# Reviewing a minibinder for a Haloferax elongans AraC family regulator

The binder covers a surface of aromatic side chains and acidic patches, spread over helices, strands and loops of an AraC family transcriptional regulator from Haloferax elongans.

Target sequence, possibly a single domain: MDREPTTVVGIQTHYEGDDSIFEALWQEFGQRWDEFQSLATGDEAFGVMTDVDLETMEFDYTVGVAVDTPDEVPDELVTVDVPGGSYAVFETTLERFESDHEAVLSEWLPQSGYEHGASPEFELYGPEFESGDPTSAYDYYVPVTPTE

Starting 69-residue minibinder: RRKRISEENREKLKEILSRLRDRIRELKEELKENKGGDGDEVRDIAREIIFYTRPIAVVFFYFFFSRRQ

The predicted pose of the binder on its target:
Amino acid sequence: MDREPTTVVGIQTHYEGDDSIFEALWQEFGQRWDEFQSLATGDEAFGVMTDVDLETMEFDYTVGVAVDTPDEVPDELVTVDVPGGSYAVFETTLERFESDHEAVLSEWLPQSGYEHGASPEFELYGPEFESGDPTSAYDYYVPVTPTE
Amino acid sequence: RRKRISEENREKLKEILSRLRDRIRELKEELKENKGGDGDEVRDIAREIIFYTRPIAVVFFYFFFSRRQ
Repeated sequence: MDREPTTVVGIQTHYEGDDSIFEALWQEFGQRWDEFQSLATGDEAFGVMTDVDLETMEFDYTVGVAVDTPDEVPDELVTVDVPGGSYAVFETTLERFESDHEAVLSEWLPQSGYEHGASPEFELYGPEFESGDPTSAYDYYVPVTPTE
Repeated sequence: RRKRISEENREKLKEILSRLRDRIRELKEELKENKGGDGDEVRDIAREIIFYTRPIAVVFFYFFFSRRQ
């Protein structure tokens, strides 16, 4: 799937081994949803992983919304650019993610004519997502680039 | 208005979170046992830890995100 560039505005945390930071991040995002909705171009929420370091097992994680006018964003919020380009997209759930992600990377990607790209991986939570329902699905985006 | 999480769904989310945390704990112990070992093996364990960390972040979205209707 080809995407136009997306600017995501939100709040960011740094993972370095303590996953309680994700609870605080999403709790704040949920409490501030009306504010983020007022900035957003659509109904989607994003979770974007950047700056992955395999030696330290650290990364940055940003939760936010897509915006058109990043220069009008309050200074305390973070902006993350999700480059335009090609992405493999799969609909998944919490319980299916392990097998679905492995199937994309180990089965689909090697036979697709694509390889894993350098852009961020991200989750996209569309308007049909129902919080509190572990069977609710979200979309996961894996960046890809043609091998040739 | 916010949607309430049913007690059954709350318990399912807690179970998923617990399984993910247990898996990461096992991988971290495996990493310690391989410290100073094969660099490719260490990187593979690190990738797996990152892999299991992503759905932990997602679990909290299921807990805390509510769209207004």

All structures and outcomes here are model predictions, untested by experiment. Each trial modifies the best design so far, called the template, and is compared with it. Changes always refer to binder residues.

## Trial 1

Together, p.Arg21Tyr, p.Arg67Phe and p.Arg68Asn leave predicted binding unchanged. In the first helix, Tyr21 touches target Asp19 without the former salt bridge. In the tail, Phe67 trades hydrogen bonds to the target backbone for packing against Trp33, Tyr125 and Phe129, while Asn68 gives up a salt bridge to target Asp34. Gains and losses may cancel, and the template stays.

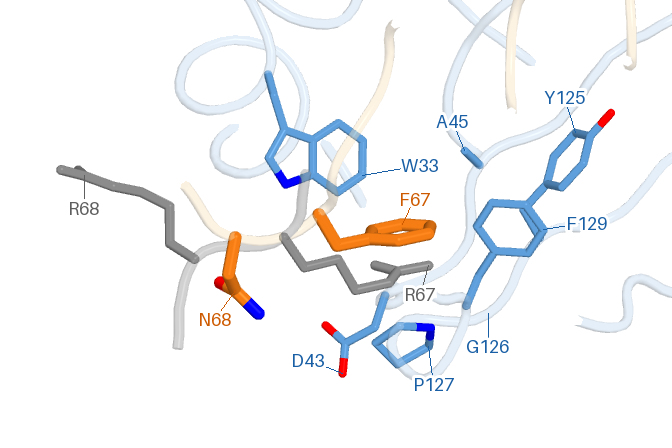
Binder p.Arg67Phe and p.Arg68Asn near target Trp33, Tyr125 and Phe129, with old side chains gray, new ones orange and target residues blue. Each close-up shows one of several predicted models, with close polar atoms joined by dashes; the description keeps to bonds found in a majority of the models.

## Trial 2

With p.Thr53Ile, the modelled interaction holds steady. Both side chains, in the second helix, meet target Tyr15, Phe22 and Phe59, so the more hydrophobic one finds no new partner. Threonine is retained.

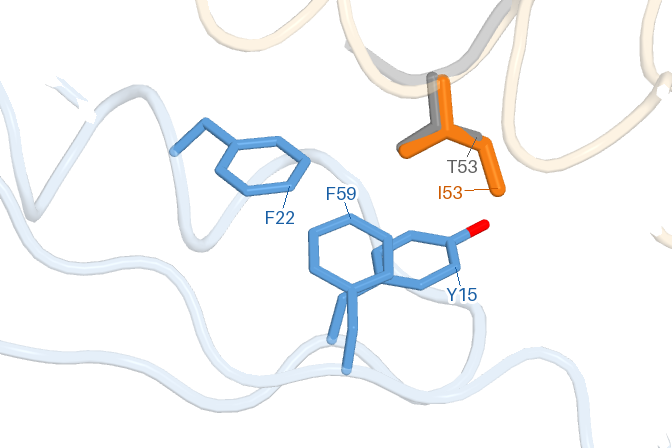
Binder p.Thr53Ile beside target Tyr15, Phe22 and Phe59.

## Trial 3

The change p.Arg54Leu is computed to be neutral. In the second helix, arginine forms a salt bridge with target Glu123 and a hydrogen bond with Tyr140; leucine instead rests against target Tyr61 and Tyr140. Nonpolar contact seems to compensate for the polar bonds, but the change is not adopted.

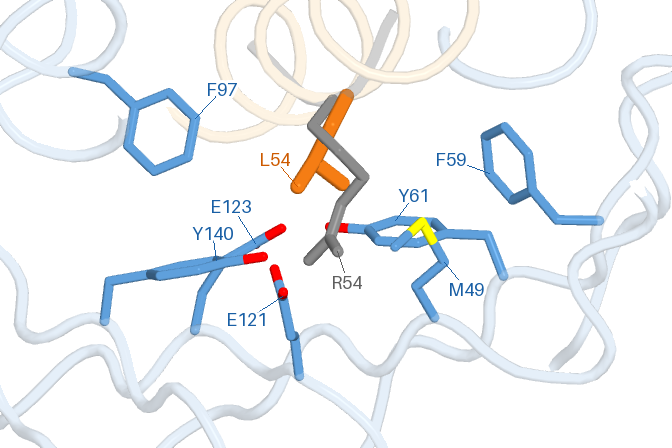
Binder p.Arg54Leu among target Tyr61, Glu123 and Tyr140.

## Trial 4

Combining p.Ala46Phe and p.Phe65Trp has no predicted effect on binding. On the second helix, Phe46 adds target Glu55 to its Met57 contact. Just past that helix, Trp65 keeps target Phe29 and Trp33 and reaches Phe129. Binder Leu31 loses target Met57, however, and the larger rings are not kept.

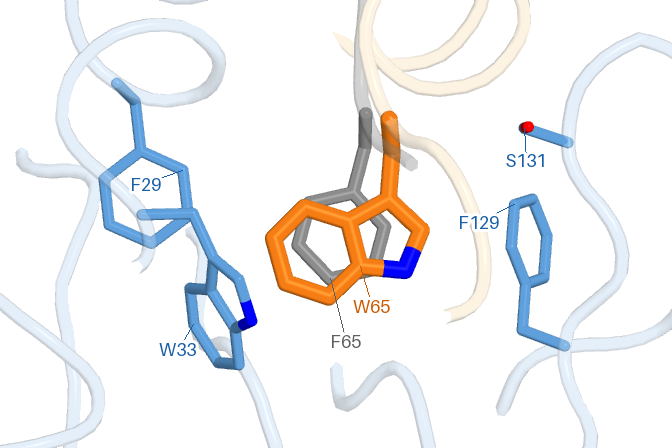
Binder p.Phe65Trp near target Phe29, Trp33 and Phe129.

## Trial 5

The pair p.Arg54Leu and p.Phe61Ala is predicted to boost binding greatly. Leu54 touches target Met49 and lacks the Glu123 salt bridge. Late in the second helix, Ala61 keeps target Trp26 and Tyr125 but releases Ala45 and Phe129, while binder Phe65 gains Trp26 and Ala45.

Since Leu54 alone is neutral, the gain points to Ala61, at least alongside Leu54. Removing one ring probably lets its neighbor settle into a crowded aromatic pocket. This design becomes the template.

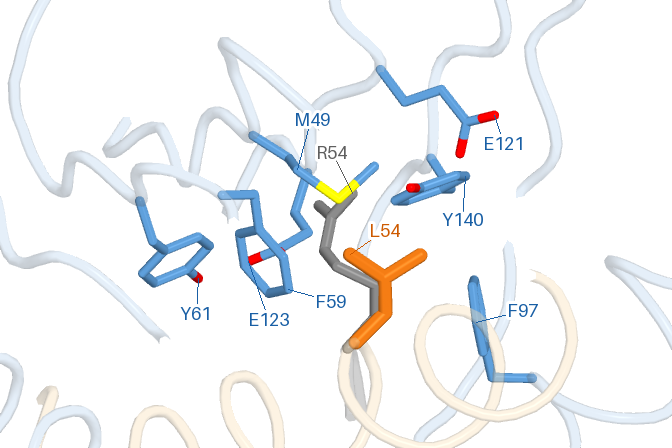
Binder p.Arg54Leu among target Met49, Glu123 and Tyr140.

## Trial 6

A design carrying p.Ala46Ser, p.Phe60Ile and p.Arg67Ser is expected to be a much weaker binder. Ser46 adds a hydrogen bond to the backbone of target Leu54. Ile60 meets the same target residues as phenylalanine, Phe22, Glu23 and Trp26, with less surface to offer. Ser67 loses the template's salt bridge to target Asp43 and its packing against Trp33. Poorer packing is plausible, but no single change can be blamed, and all are dropped.

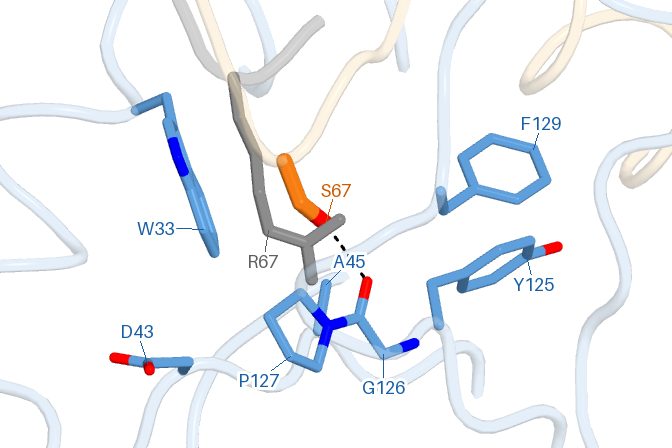
Binder p.Arg67Ser near target Trp33, Asp43 and Pro127.

## Trial 7

On the current template, p.Thr53Ile again makes no computed difference. Target Tyr15, Phe22 and Phe59 remain its partners, suggesting that either beta-branched side chain fits. Thr53 stays.

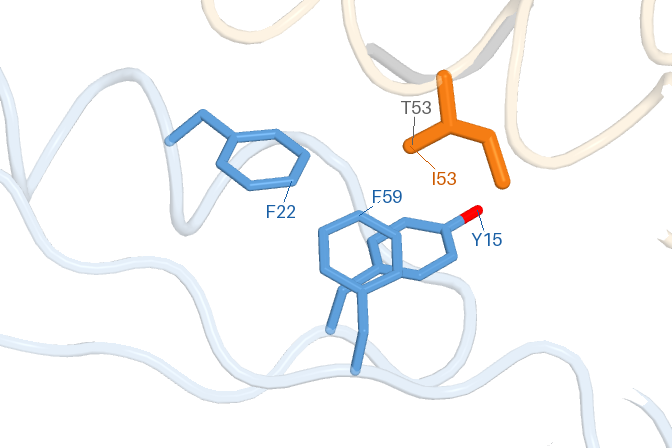
Binder p.Thr53Ile against target Tyr15, Phe22 and Phe59.

## Trial 8

The change p.Tyr62Lys is predicted to diminish binding. Near the end of the second helix, tyrosine nestles among target Leu94, Phe129, Pro134 and Tyr138 and hydrogen-bonds to the backbone of Leu94 and Ser136. Lysine abandons this site for target Trp26 and Gly30, and binder Phe64 loses contacts too. A charge probably suits this largely nonpolar recess poorly, so the template is unchanged.

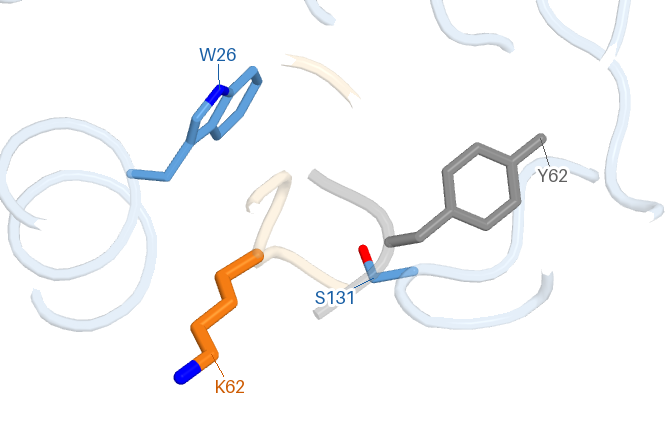
Binder p.Tyr62Lys with target Trp26 and Ser131, the old binder laid onto the new pose.

## Trial 9

With p.Val58Met and p.Arg67Glu, the modelled interaction gets weaker. In the second helix, Met58 leaves target Leu94 and reaches Phe97 and Tyr140. Glu67 has no lasting contact, forfeiting arginine's backbone hydrogen bonds and its salt bridge to target Asp43. The acidic surface may repel glutamate, though methionine could also contribute. Neither is kept.

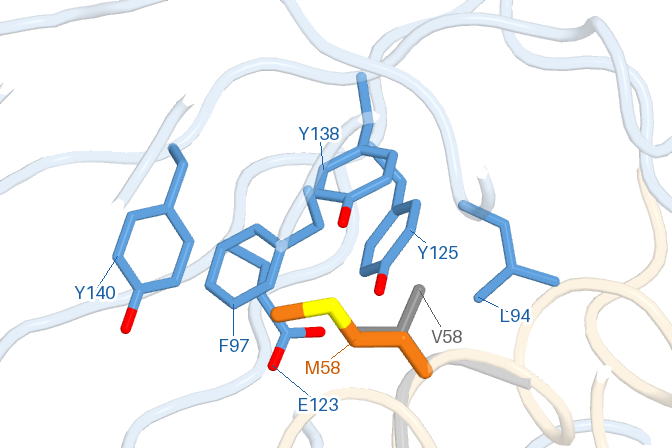
Binder p.Val58Met among target Leu94, Phe97, Tyr138 and Tyr140.

## Trial 10

Predicted binding is unaffected by p.Gln69Pro. The terminal glutamine only grazes target Trp33 and Asp34, so little is lost when proline makes no stable contact. Gln69 remains.

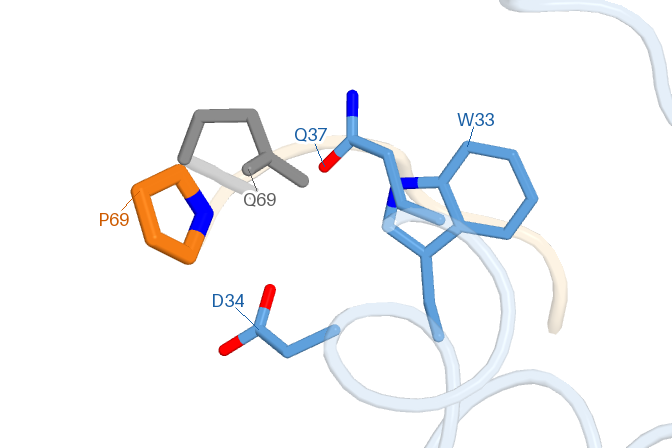
Binder p.Gln69Pro near target Trp33 and Asp34.

## Trial 11

The p.Ile56Thr variant is expected to bind about as well as the template. Both residues lie against target Asp19 from the second helix, a polar contact that apparently needs no large hydrophobic group. The template keeps Ile56.

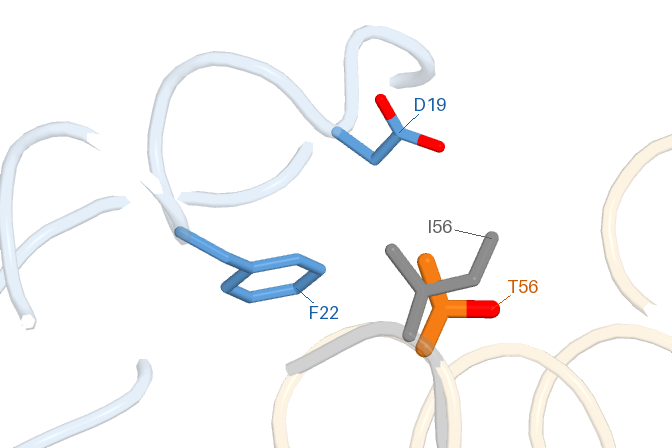
Binder p.Ile56Thr beside target Asp19 and Phe22.

## Trial 12

Introducing p.Phe64Tyr leaves the modelled interaction about as strong. At the end of the second helix, the ring still contacts target Glu23, Trp26 and Gln27, and the hydroxyl adds hydrogen bonds to Glu23 and Gln27. These may merely replace bonds to water. Phe64 stays.

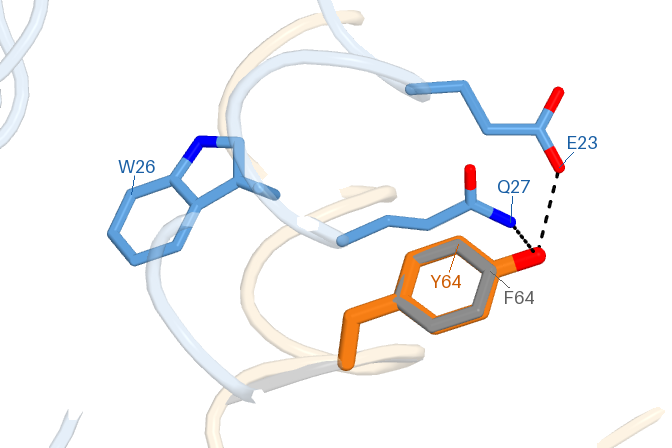
Binder p.Phe64Tyr with target Glu23, Trp26 and Gln27.

## Trial 13

For p.Val59Leu, the computed effect is negligible. Either aliphatic side chain touches target Leu94 from the second helix. Elsewhere, binder Phe51 gains target Phe97 while binder Leu54 loses target Met49. The change is set aside.

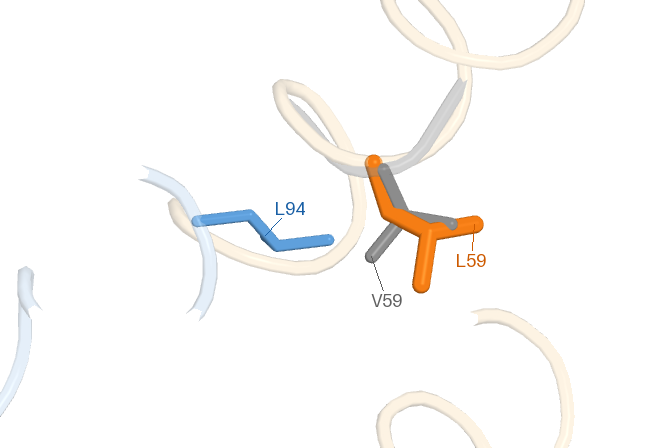
Binder p.Val59Leu next to target Leu94.

## Trial 14

The combination of p.Arg2Pro, p.Tyr62Leu and p.Arg67Pro is computed to be favorable. Position 2, in the opening loop, has no persistent contact either way. Leu62 sheds tyrosine's side-chain hydrogen bonds but, unlike lysine, holds on to target Leu94 and Phe129 and the backbone bond with Gly132. Pro67 gives up the Asp43 salt bridge and sits against target Trp33, Pro127 and Phe129, perhaps also stiffening the tail. The contributions cannot be separated, and all three enter the template.

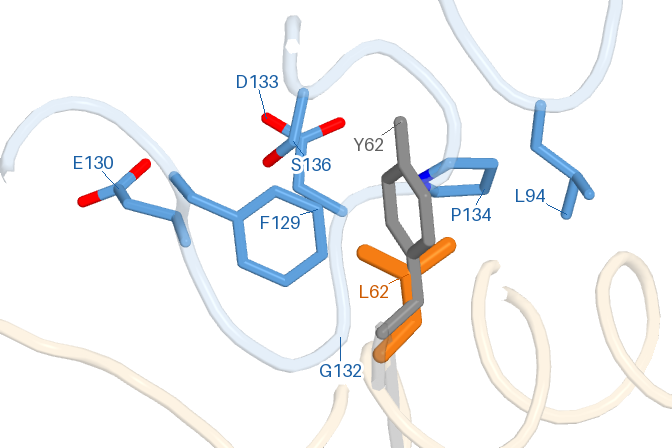
Binder p.Tyr62Leu near target Leu94, Phe129 and Gly132.

## Trial 15

With p.Pro55Met, the design is expected to be a stronger binder. Proline touches only target Phe97, whereas methionine also reaches Glu98, and neighboring binder Leu54 gains target Tyr61. Replacing a mid-helix proline restores a backbone hydrogen-bond donor, so a more regular helix may help alongside the added packing. Met55 is carried forward.

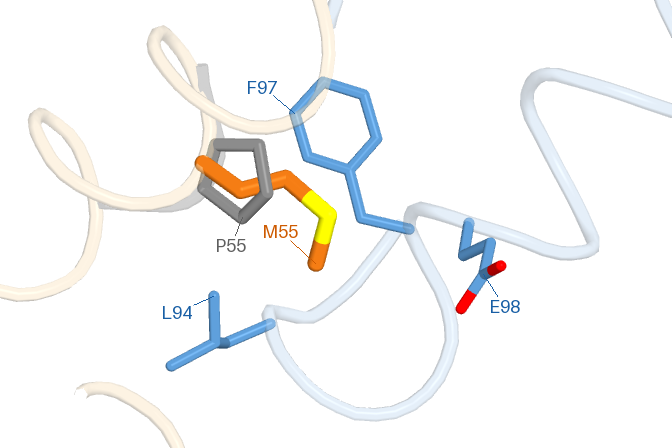
Binder p.Pro55Met beside target Leu94, Phe97 and Glu98.

## Trial 16

The change p.Arg23Gly is computed to be unfavorable. Arginine reaches from the first helix to form a salt bridge with target Glu98, which glycine cannot do. Binder Arg19 picks up that partner, but binder Tyr52 loses its hydrogen bond to it and binder Phe51 separates from target Phe97 and Glu98. Glycine may also loosen the helix. Arg23 is retained.

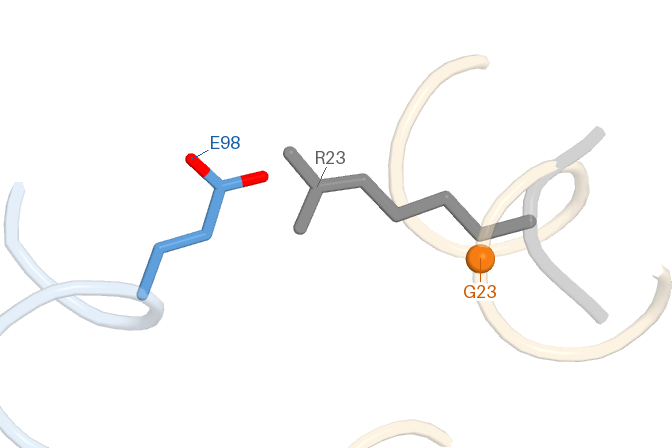
Binder p.Arg23Gly near target Glu98.

## The resulting design

The best design comes from trial 15 and carries p.Arg2Pro, p.Arg54Leu, p.Pro55Met, p.Phe61Ala, p.Tyr62Leu and p.Arg67Pro. It is predicted to bind far more strongly than the starting design, with a confidently modelled interface.

Final sequence: RPKRISEENREKLKEILSRLRDRIRELKEELKENKGGDGDEVRDIAREIIFYTLMIAVVFALFFFSPRQ

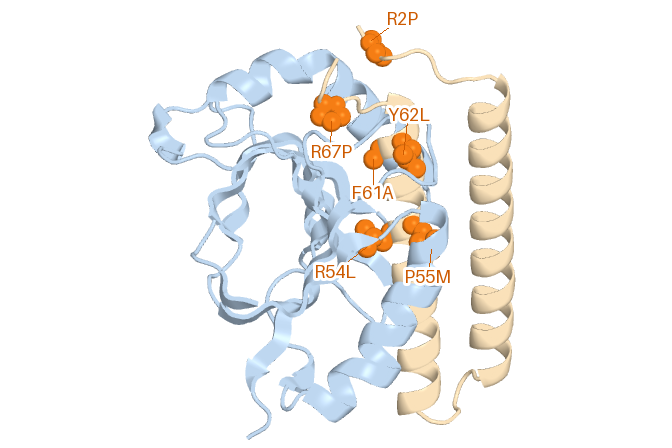
The whole final complex, with the target pale blue, the binder pale orange and side chains that differ from the start as orange spheres.

## What this target wants

The predictions favor a largely hydrophobic second helix, with side chains sized to fit the target's aromatic surface. Binder Ile50, Thr53, Leu54, Ala57 and Val58 cover the region around target Phe22, Phe59, Tyr61 and Tyr138, while binder Phe60 and Phe64 flank target Trp26. A small residue at binder position 61, alongside Leu54, appears to make room for binder Phe65. Methionine outperforms proline at position 55, against target Phe97.

Position 62 seems to need a nonpolar group for target Leu94 and Phe129. At position 67, arginine, phenylalanine and proline, all able to lie against target Trp33, appear in designs that hold or improve. Binder Arg23 and Tyr52 supply polar partners for target Glu98.

The models argue against lysine at binder position 62 and glycine at 23. Serine and glutamate at 67 are suspect, although each is tried only with other changes. Extra bulk at positions 46, 53, 59 and 65, or a hydroxyl at 64, brings no predicted gain.